# Designing a minibinder for bacterial toxin Y4kP

The site on bacterial toxin Y4kP posed a problem of mixed chemistry. Its largely helical surface set isoleucines and aromatic rings among arginines and acidic residues, so a binder had to cover greasy side chains without stranding charges away from water. Every structure and binding effect described here was predicted by computer rather than measured.

Target sequence: MKIIWAESARQDLRTIEAYILEGNPIAAYDTIINIINKVETLLSANPAIGRAGRVMGTRELVINRTPYIVLYGVSDNNINVLRVIHEARKWPDKL

Starting minibinder, 90 residues: SKKKAEEINELARELRDILQEFIDSLEERDSEKIERYLMLLRSLEMIIPRFMKLMARAGQMSEEEFEREMRIIEEMMKKFKEDFEKALAQ

Here is the predicted structure of the unmutated complex.
Amino acid sequence: MKIIWAESARQDLRTIEAYILEGNPIAAYDTIINIINKVETLLSANPAIGRAGRVMGTRELVINRTPYIVLYGVSDNNINVLRVIHEARKWPDKL
Amino acid sequence: SKKKAEEINELARELRDILQEFIDSLEERDSEKIERYLMLLRSLEMIIPRFMKLMARAGQMSEEEFEREMRIIEEMMKKFKEDFEKALAQ
């Protein structure tokens, strides 16, 4: 199955990346690389590895050692990475 | 000094641009290319701590000391960018 990073998820990463230059760049850099690496390796190996998501039809992948959760969906041929959300932030009501 | 701040800001912009290019590459849906990026971005582990240390110490360094360290970091970044651009071209 192919992993597709939706525009919303790519924008979430850009927001996190911009934080690098204003806050703790080393921790934020490690966070971004860890998120992308874990998504690319774990979801490709096992699309069902995440828990059932709070939004109907989605799954949640907790990224260990970070405060981020990846919201994704699985279709017939694709794994759609929808959002990258800080665990303390308000969850989206819908996709 | 003002010159120190300008040099720090330029290097920070280069780092930001590299990460933005990587995030943008996710649109291409090319797993082999993404894997090459991830391998290259791990090499920033040598550059980023050195840059953070320079930023923290800049106000306490002599101009000569700062310029020597800045040139080292700039050379490391130049080599990284060359390797990174080659990976993008594939």

The binder began with two helices against the toxin. On the first, Leu19 met target Glu17, Tyr29 and Ile32, while Ile23 met Leu13 and Arg14. The second ran along the target from Pro25 to Glu40. Each candidate introduced binder substitutions into the running best, initially this design.

1. Arg16 to Leu, Leu19 to Phe, Phe22 to Val and Glu27 to Tyr, all in the first helix, gave a candidate predicted to bind worse. The original residues had touched target Leu21, Tyr29, Ile36 and Arg10, respectively. No reliable binding arrangement emerged, so there were no new contacts to explain the decline.

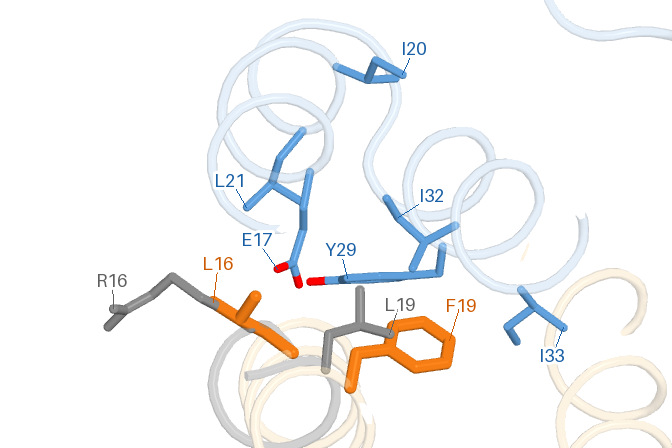
Binder Leu19 to Phe and Arg16 to Leu near target Leu21 and Tyr29, with old side chains gray, new ones orange and target residues blue. Here and below, any dashes link polar atoms that lie close in one sampled model; the description keeps to bonds found in a majority of the models.

2. Ala12 to Gly, Leu19 to Glu, Arg29 to Pro and Ile48 to Arg were together predicted to be severely damaging. The candidate could not be placed with confidence. Binder Leu19 and Ile48 had both rested against target Tyr29, and charges probably suited that greasy neighborhood poorly.

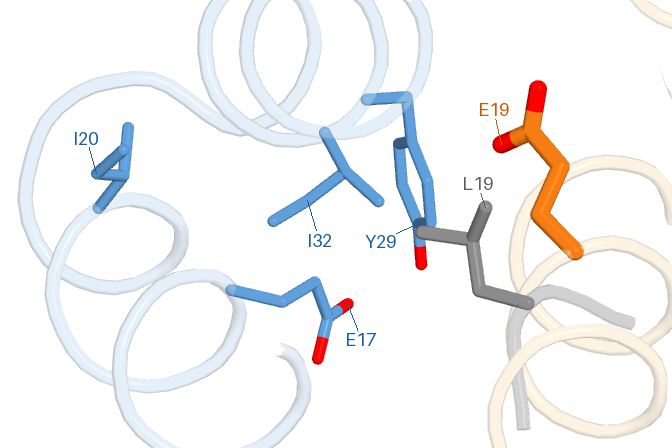
Binder Leu19 to Glu, with target Glu17, Tyr29 and Ile32.

3. With Arg16 to Lys, Gln20 to Phe, Phe51 to Leu and Met55 to Gln, the design was predicted to bind far better. Binder position 16 left target Leu21 for Tyr29 and a salt bridge, a pairing of opposite charges, with Glu17. Phe20 lay against target Arg14, whereas glutamine had only grazed Glu17. On the second helix, two previously unengaged positions joined in: Leu51 met target Ile26, and Gln55 hydrogen-bonded to target Asn24. The binder also shifted, and no single substitution could take the credit. All four were carried forward.

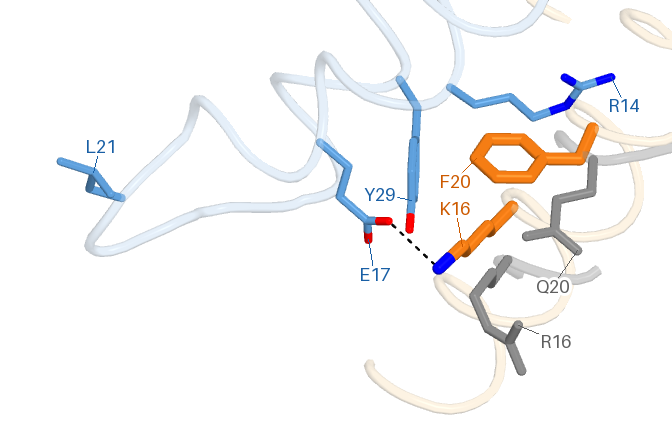
Binder Arg16 to Lys and Gln20 to Phe, with target Arg14, Glu17, Leu21 and Tyr29.

4. Ile23 to Tyr, Arg29 to Ile and Gln55 to Thr made predicted binding much worse. In the running best, binder Ile23 nestled among target Arg10, Leu13 and Arg14, and the loop's Arg29 paired with target Glu40. Crowding by tyrosine or loss of that charge may have mattered, but the new geometry was uncertain.

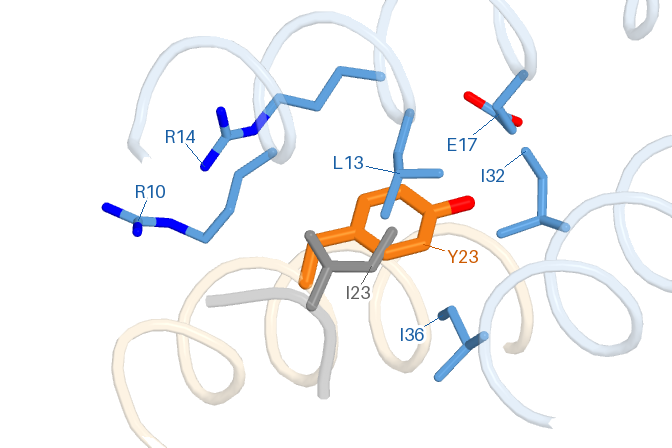
Binder Ile23 to Tyr, with target Arg10, Leu13 and Arg14.

5. A candidate combining Leu19 to Phe, Ile23 to Asp, Asp24 to Tyr and Leu26 to Trp was predicted to bind far worse. It found no convincing placement. Plausibly, it suffered from enlarging two contact leucines, putting a charge beside target Leu13, or removing binder Asp24's salt bridge to target Arg14.

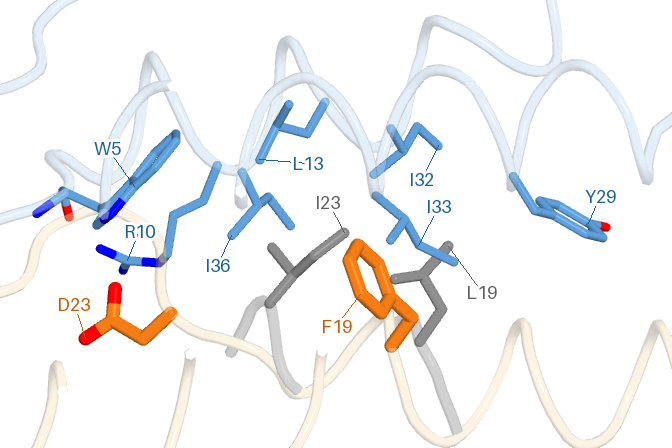
Binder Leu19 to Phe and Ile23 to Asp, laid onto the earlier design's pose, with target Leu13, Tyr29 and Ile32.

6. Ala12 to Phe, Arg29 to Lys and Glu45 to Tyr were predicted to be very damaging. The binder shifted, with position 12 moving from target Ile26 to Pro25, and position 45 from target Ile33 and Asn37 to Asp30. Lys29, though still positive, touched target Ile4 instead of pairing with Glu40, and binder Lys16 lost its salt bridge too. The added rings may have pushed the helices out of register.

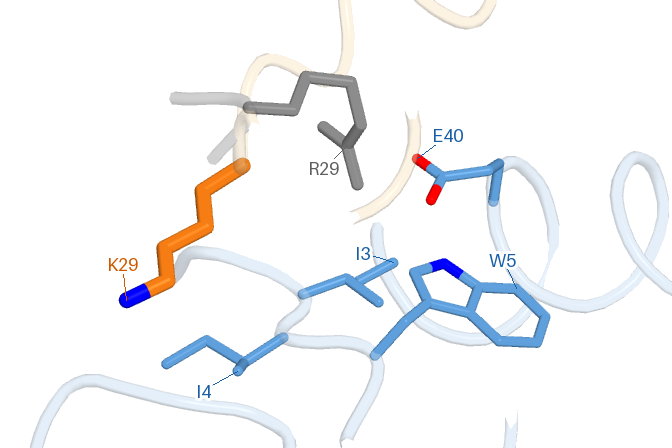
Binder Arg29 to Lys, with target Ile4 and Glu40.

7. Leu38 to Met, Ile48 to Val and Met52 to Leu, all in the second helix, were predicted to be advantageous. The longer Met38 settled against target Glu40, which leucine had hardly reached. Val48 kept contact with target Tyr29, Asp30 and Ile33, while Leu52 retained target Ile26 and Ala27 but let go of Asp30. Together these hydrophobic exchanges probably refined the fit, and the candidate became the running best.

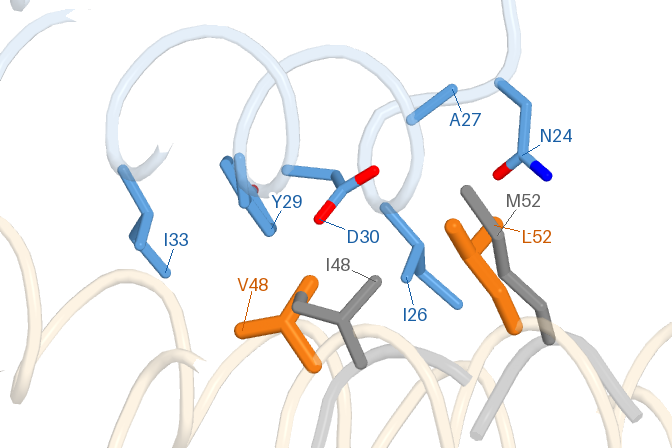
Binder Ile48 to Val and Met52 to Leu, with target Ile26, Ala27, Tyr29 and Ile33.

8. After Lys16 to Phe, Leu19 to Phe, Val48 to Trp and Leu51 to Ile, the design was predicted to bind much worse. No dependable complex was obtained. Three of the old side chains had shared target Tyr29, so three aromatic replacements likely overcrowded it, and Phe16 could not form a salt bridge.

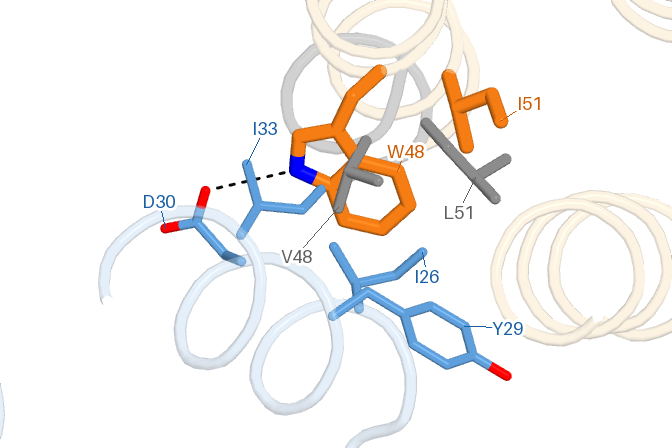
Binder Val48 to Trp and Leu51 to Ile, with target Ile26, Tyr29 and Ile33.

9. Lys16 to Leu, Val48 to Phe and Gln55 to Thr were predicted to be damaging. Leu16 added contacts with target Pro25 and Ala28 but lost the Glu17 salt bridge. Phe48 exchanged target Ile33 for Ile26, and Thr55 lacked the hydrogen bond to target Asn24. The new packing apparently did not repay those losses.

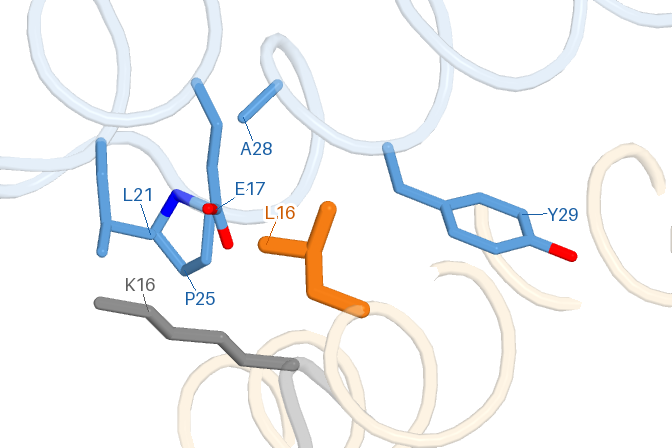
Binder Lys16 to Leu, with target Glu17, Pro25, Ala28 and Tyr29.

10. The candidate with Phe22 to Leu, Ile23 to Val and Glu45 to Gln was predicted to bind worse. Leu22 made fuller contact with target Ile36, but the shorter Val23 no longer reached target Arg14, a possible cause. Gln45 stayed against target Ile33 and Asn37 without the former hydrogen bond.

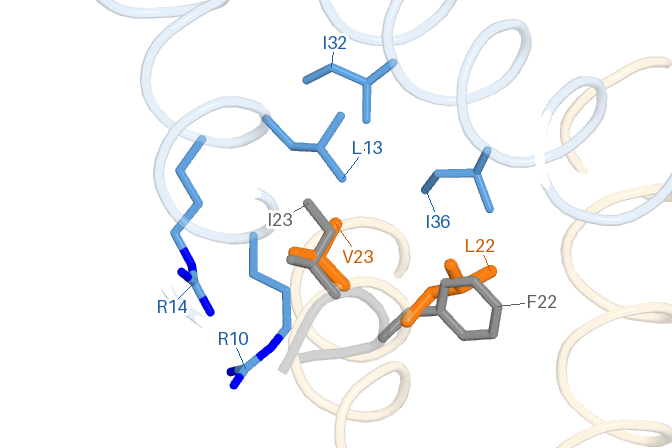
Binder Ile23 to Val and Phe22 to Leu, with target Leu13, Arg14 and Ile36.

11. Ala12 to Leu, Leu15 to Val and Leu52 to Ile left predicted binding far worse. Leu12 gained target Pro25 and Tyr29, Val15 stayed on that tyrosine, and Ile52 lost target Ala27. Farther away, binder Arg29 lost its salt bridge and Glu45 its packing, suggesting that local changes disturbed the wider interface.

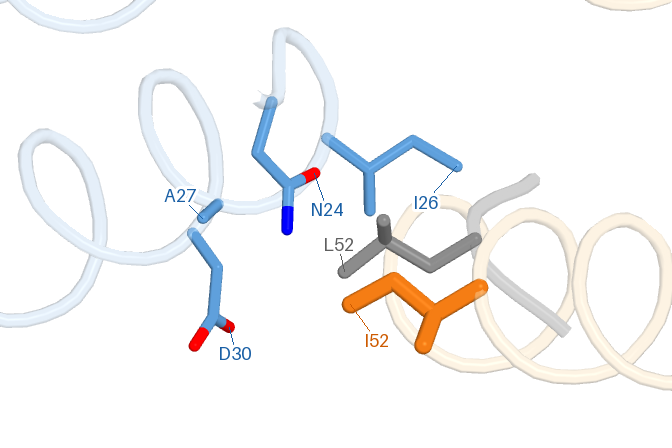
Binder Leu52 to Ile, with target Ile26 and Ala27.

12. Together, Ile23 to Leu, Leu51 to Lys and Gln55 to Val were predicted to be highly damaging. Leu23, the same size as isoleucine but differently branched, kept target Arg14 and lost Arg10 and Leu13. Neither Lys51 nor Val55 held a lasting contact, so the binder seemed to loosen in two separate regions.

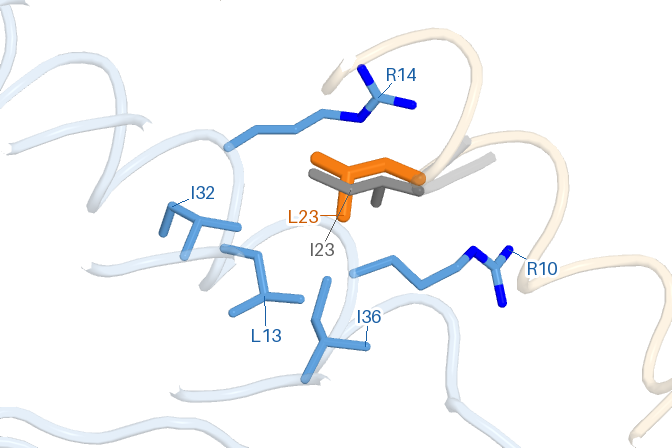
Binder Ile23 to Leu, with target Arg10, Leu13 and Arg14.

13. Leu19 to Asp, Val48 to Thr and Gln55 to Leu produced a candidate predicted to bind far worse. Its placement was unresolved. Polar groups replaced hydrocarbon that had covered target Tyr29 and Ile33, while hydrocarbon replaced the amide bonded to target Asn24, a likely mismatch in both directions.

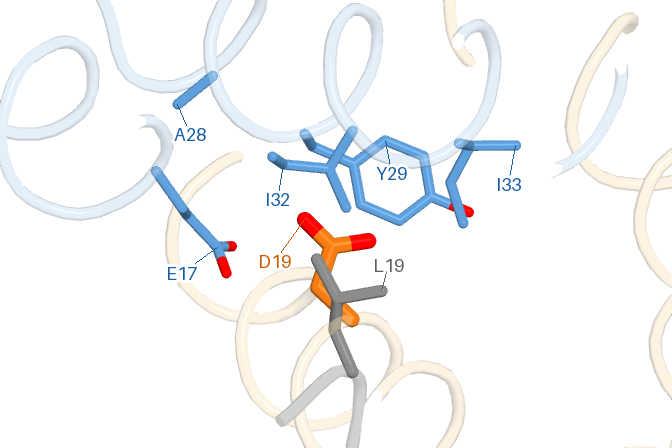
Binder Leu19 to Asp, with target Tyr29, Ile32 and Ile33.

14. For Ala12 to Asn, Phe20 to Gln and Leu26 to Lys, the prediction was much worse binding. The old residues had covered target Ile26, Arg14, Trp5 and Ile36. Polar replacements presumably packed less well, though no trustworthy structure was available to confirm it.

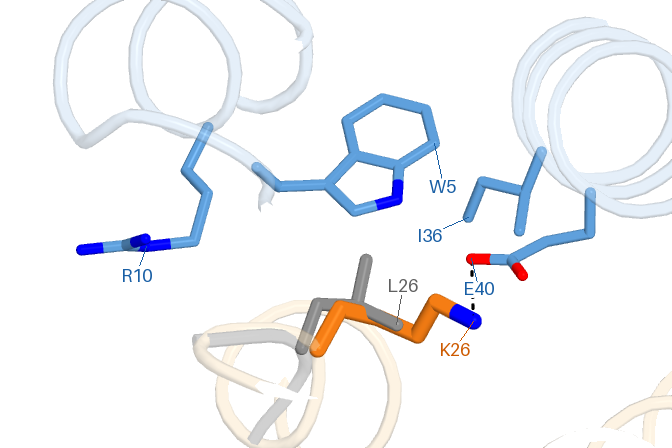
Binder Leu26 to Lys, with target Trp5 and Ile36.

15. Ala12 to Met, Asp30 to Tyr, Met38 to His and Val48 to Trp were predicted to be strongly damaging. The binder's position could not be established. Its loop residue Asp30 had merely brushed target Lys2, so extra bulk at the more engaged positions 12 and 48 seemed a likelier cause.

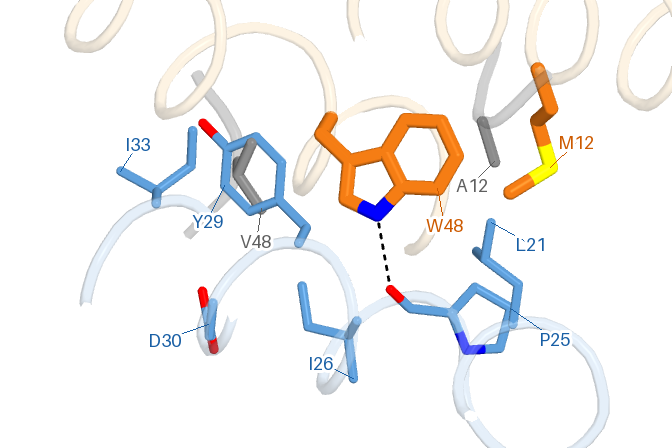
Binder Val48 to Trp and Ala12 to Met, with target Ile26, Tyr29 and Ile33.

16. Leu26 to Phe, Glu45 to His and Pro49 to Arg were predicted to be tolerated, leaving binding about the same. Phe26 preserved the hydrophobic contacts with target Trp5 and Ile36. His45 hydrogen-bonded to target Asp30 instead of Asn37, and Arg49, like proline, only skimmed that aspartate. The running best was retained.

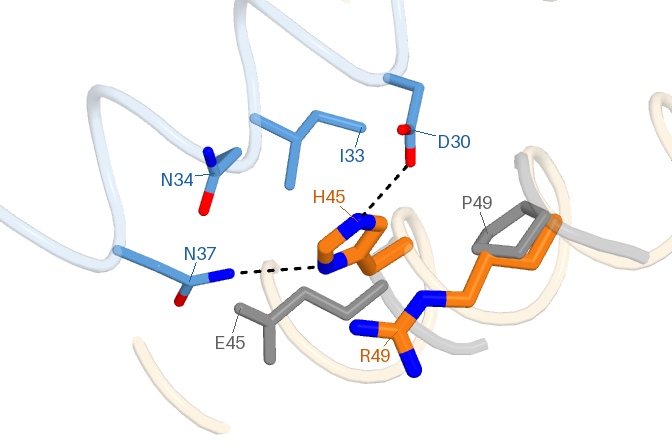
Binder Glu45 to His and Pro49 to Arg, with target Asp30, Ile33 and Asn37.

The best design overall was candidate 7, predicted to bind far better than the start. It carried Lys16, Phe20, Leu51 and Gln55 from candidate 3, plus Met38, Val48 and Leu52.

Final sequence: SKKKAEEINELARELKDILFEFIDSLEERDSEKIERYMMLLRSLEMIVPRLLKLQARAGQMSEEEFEREMRIIEEMMKKFKEDFEKALAQ

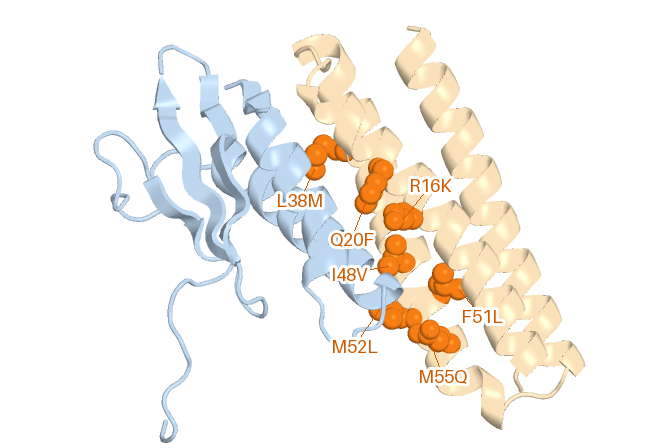
The final complex, with the target pale blue, the binder pale orange and side chains that differ from the start as orange spheres.

Because substitutions always came in groups, the preferences of individual positions remained inferences. The predictions favored a center of moderately sized hydrophobic side chains: binder Leu19 and Val48 on target Tyr29 and Ile33, binder Ile23 among target Arg10, Leu13 and Arg14, and binder Ala12, Leu51 and Leu52 around target Ile26. Aromatic rings fitted at binder position 20, against target Arg14, and as an alternative to leucine at 26, against target Trp5 and Ile36.

Around that center, the predictions favored matched polar partners: binder Lys16, Asp24, Glu27 and Arg29 opposite target Glu17, Arg14, Arg10 and Glu40, respectively, and binder Gln55 bonded to target Asn24. They disfavored combinations that enlarged binder positions 12, 19 or 48, reshaped Ile23, placed charges at 19, 23, 26, 48 or 51, or gave up the polar contacts of Lys16, Arg29 and Gln55.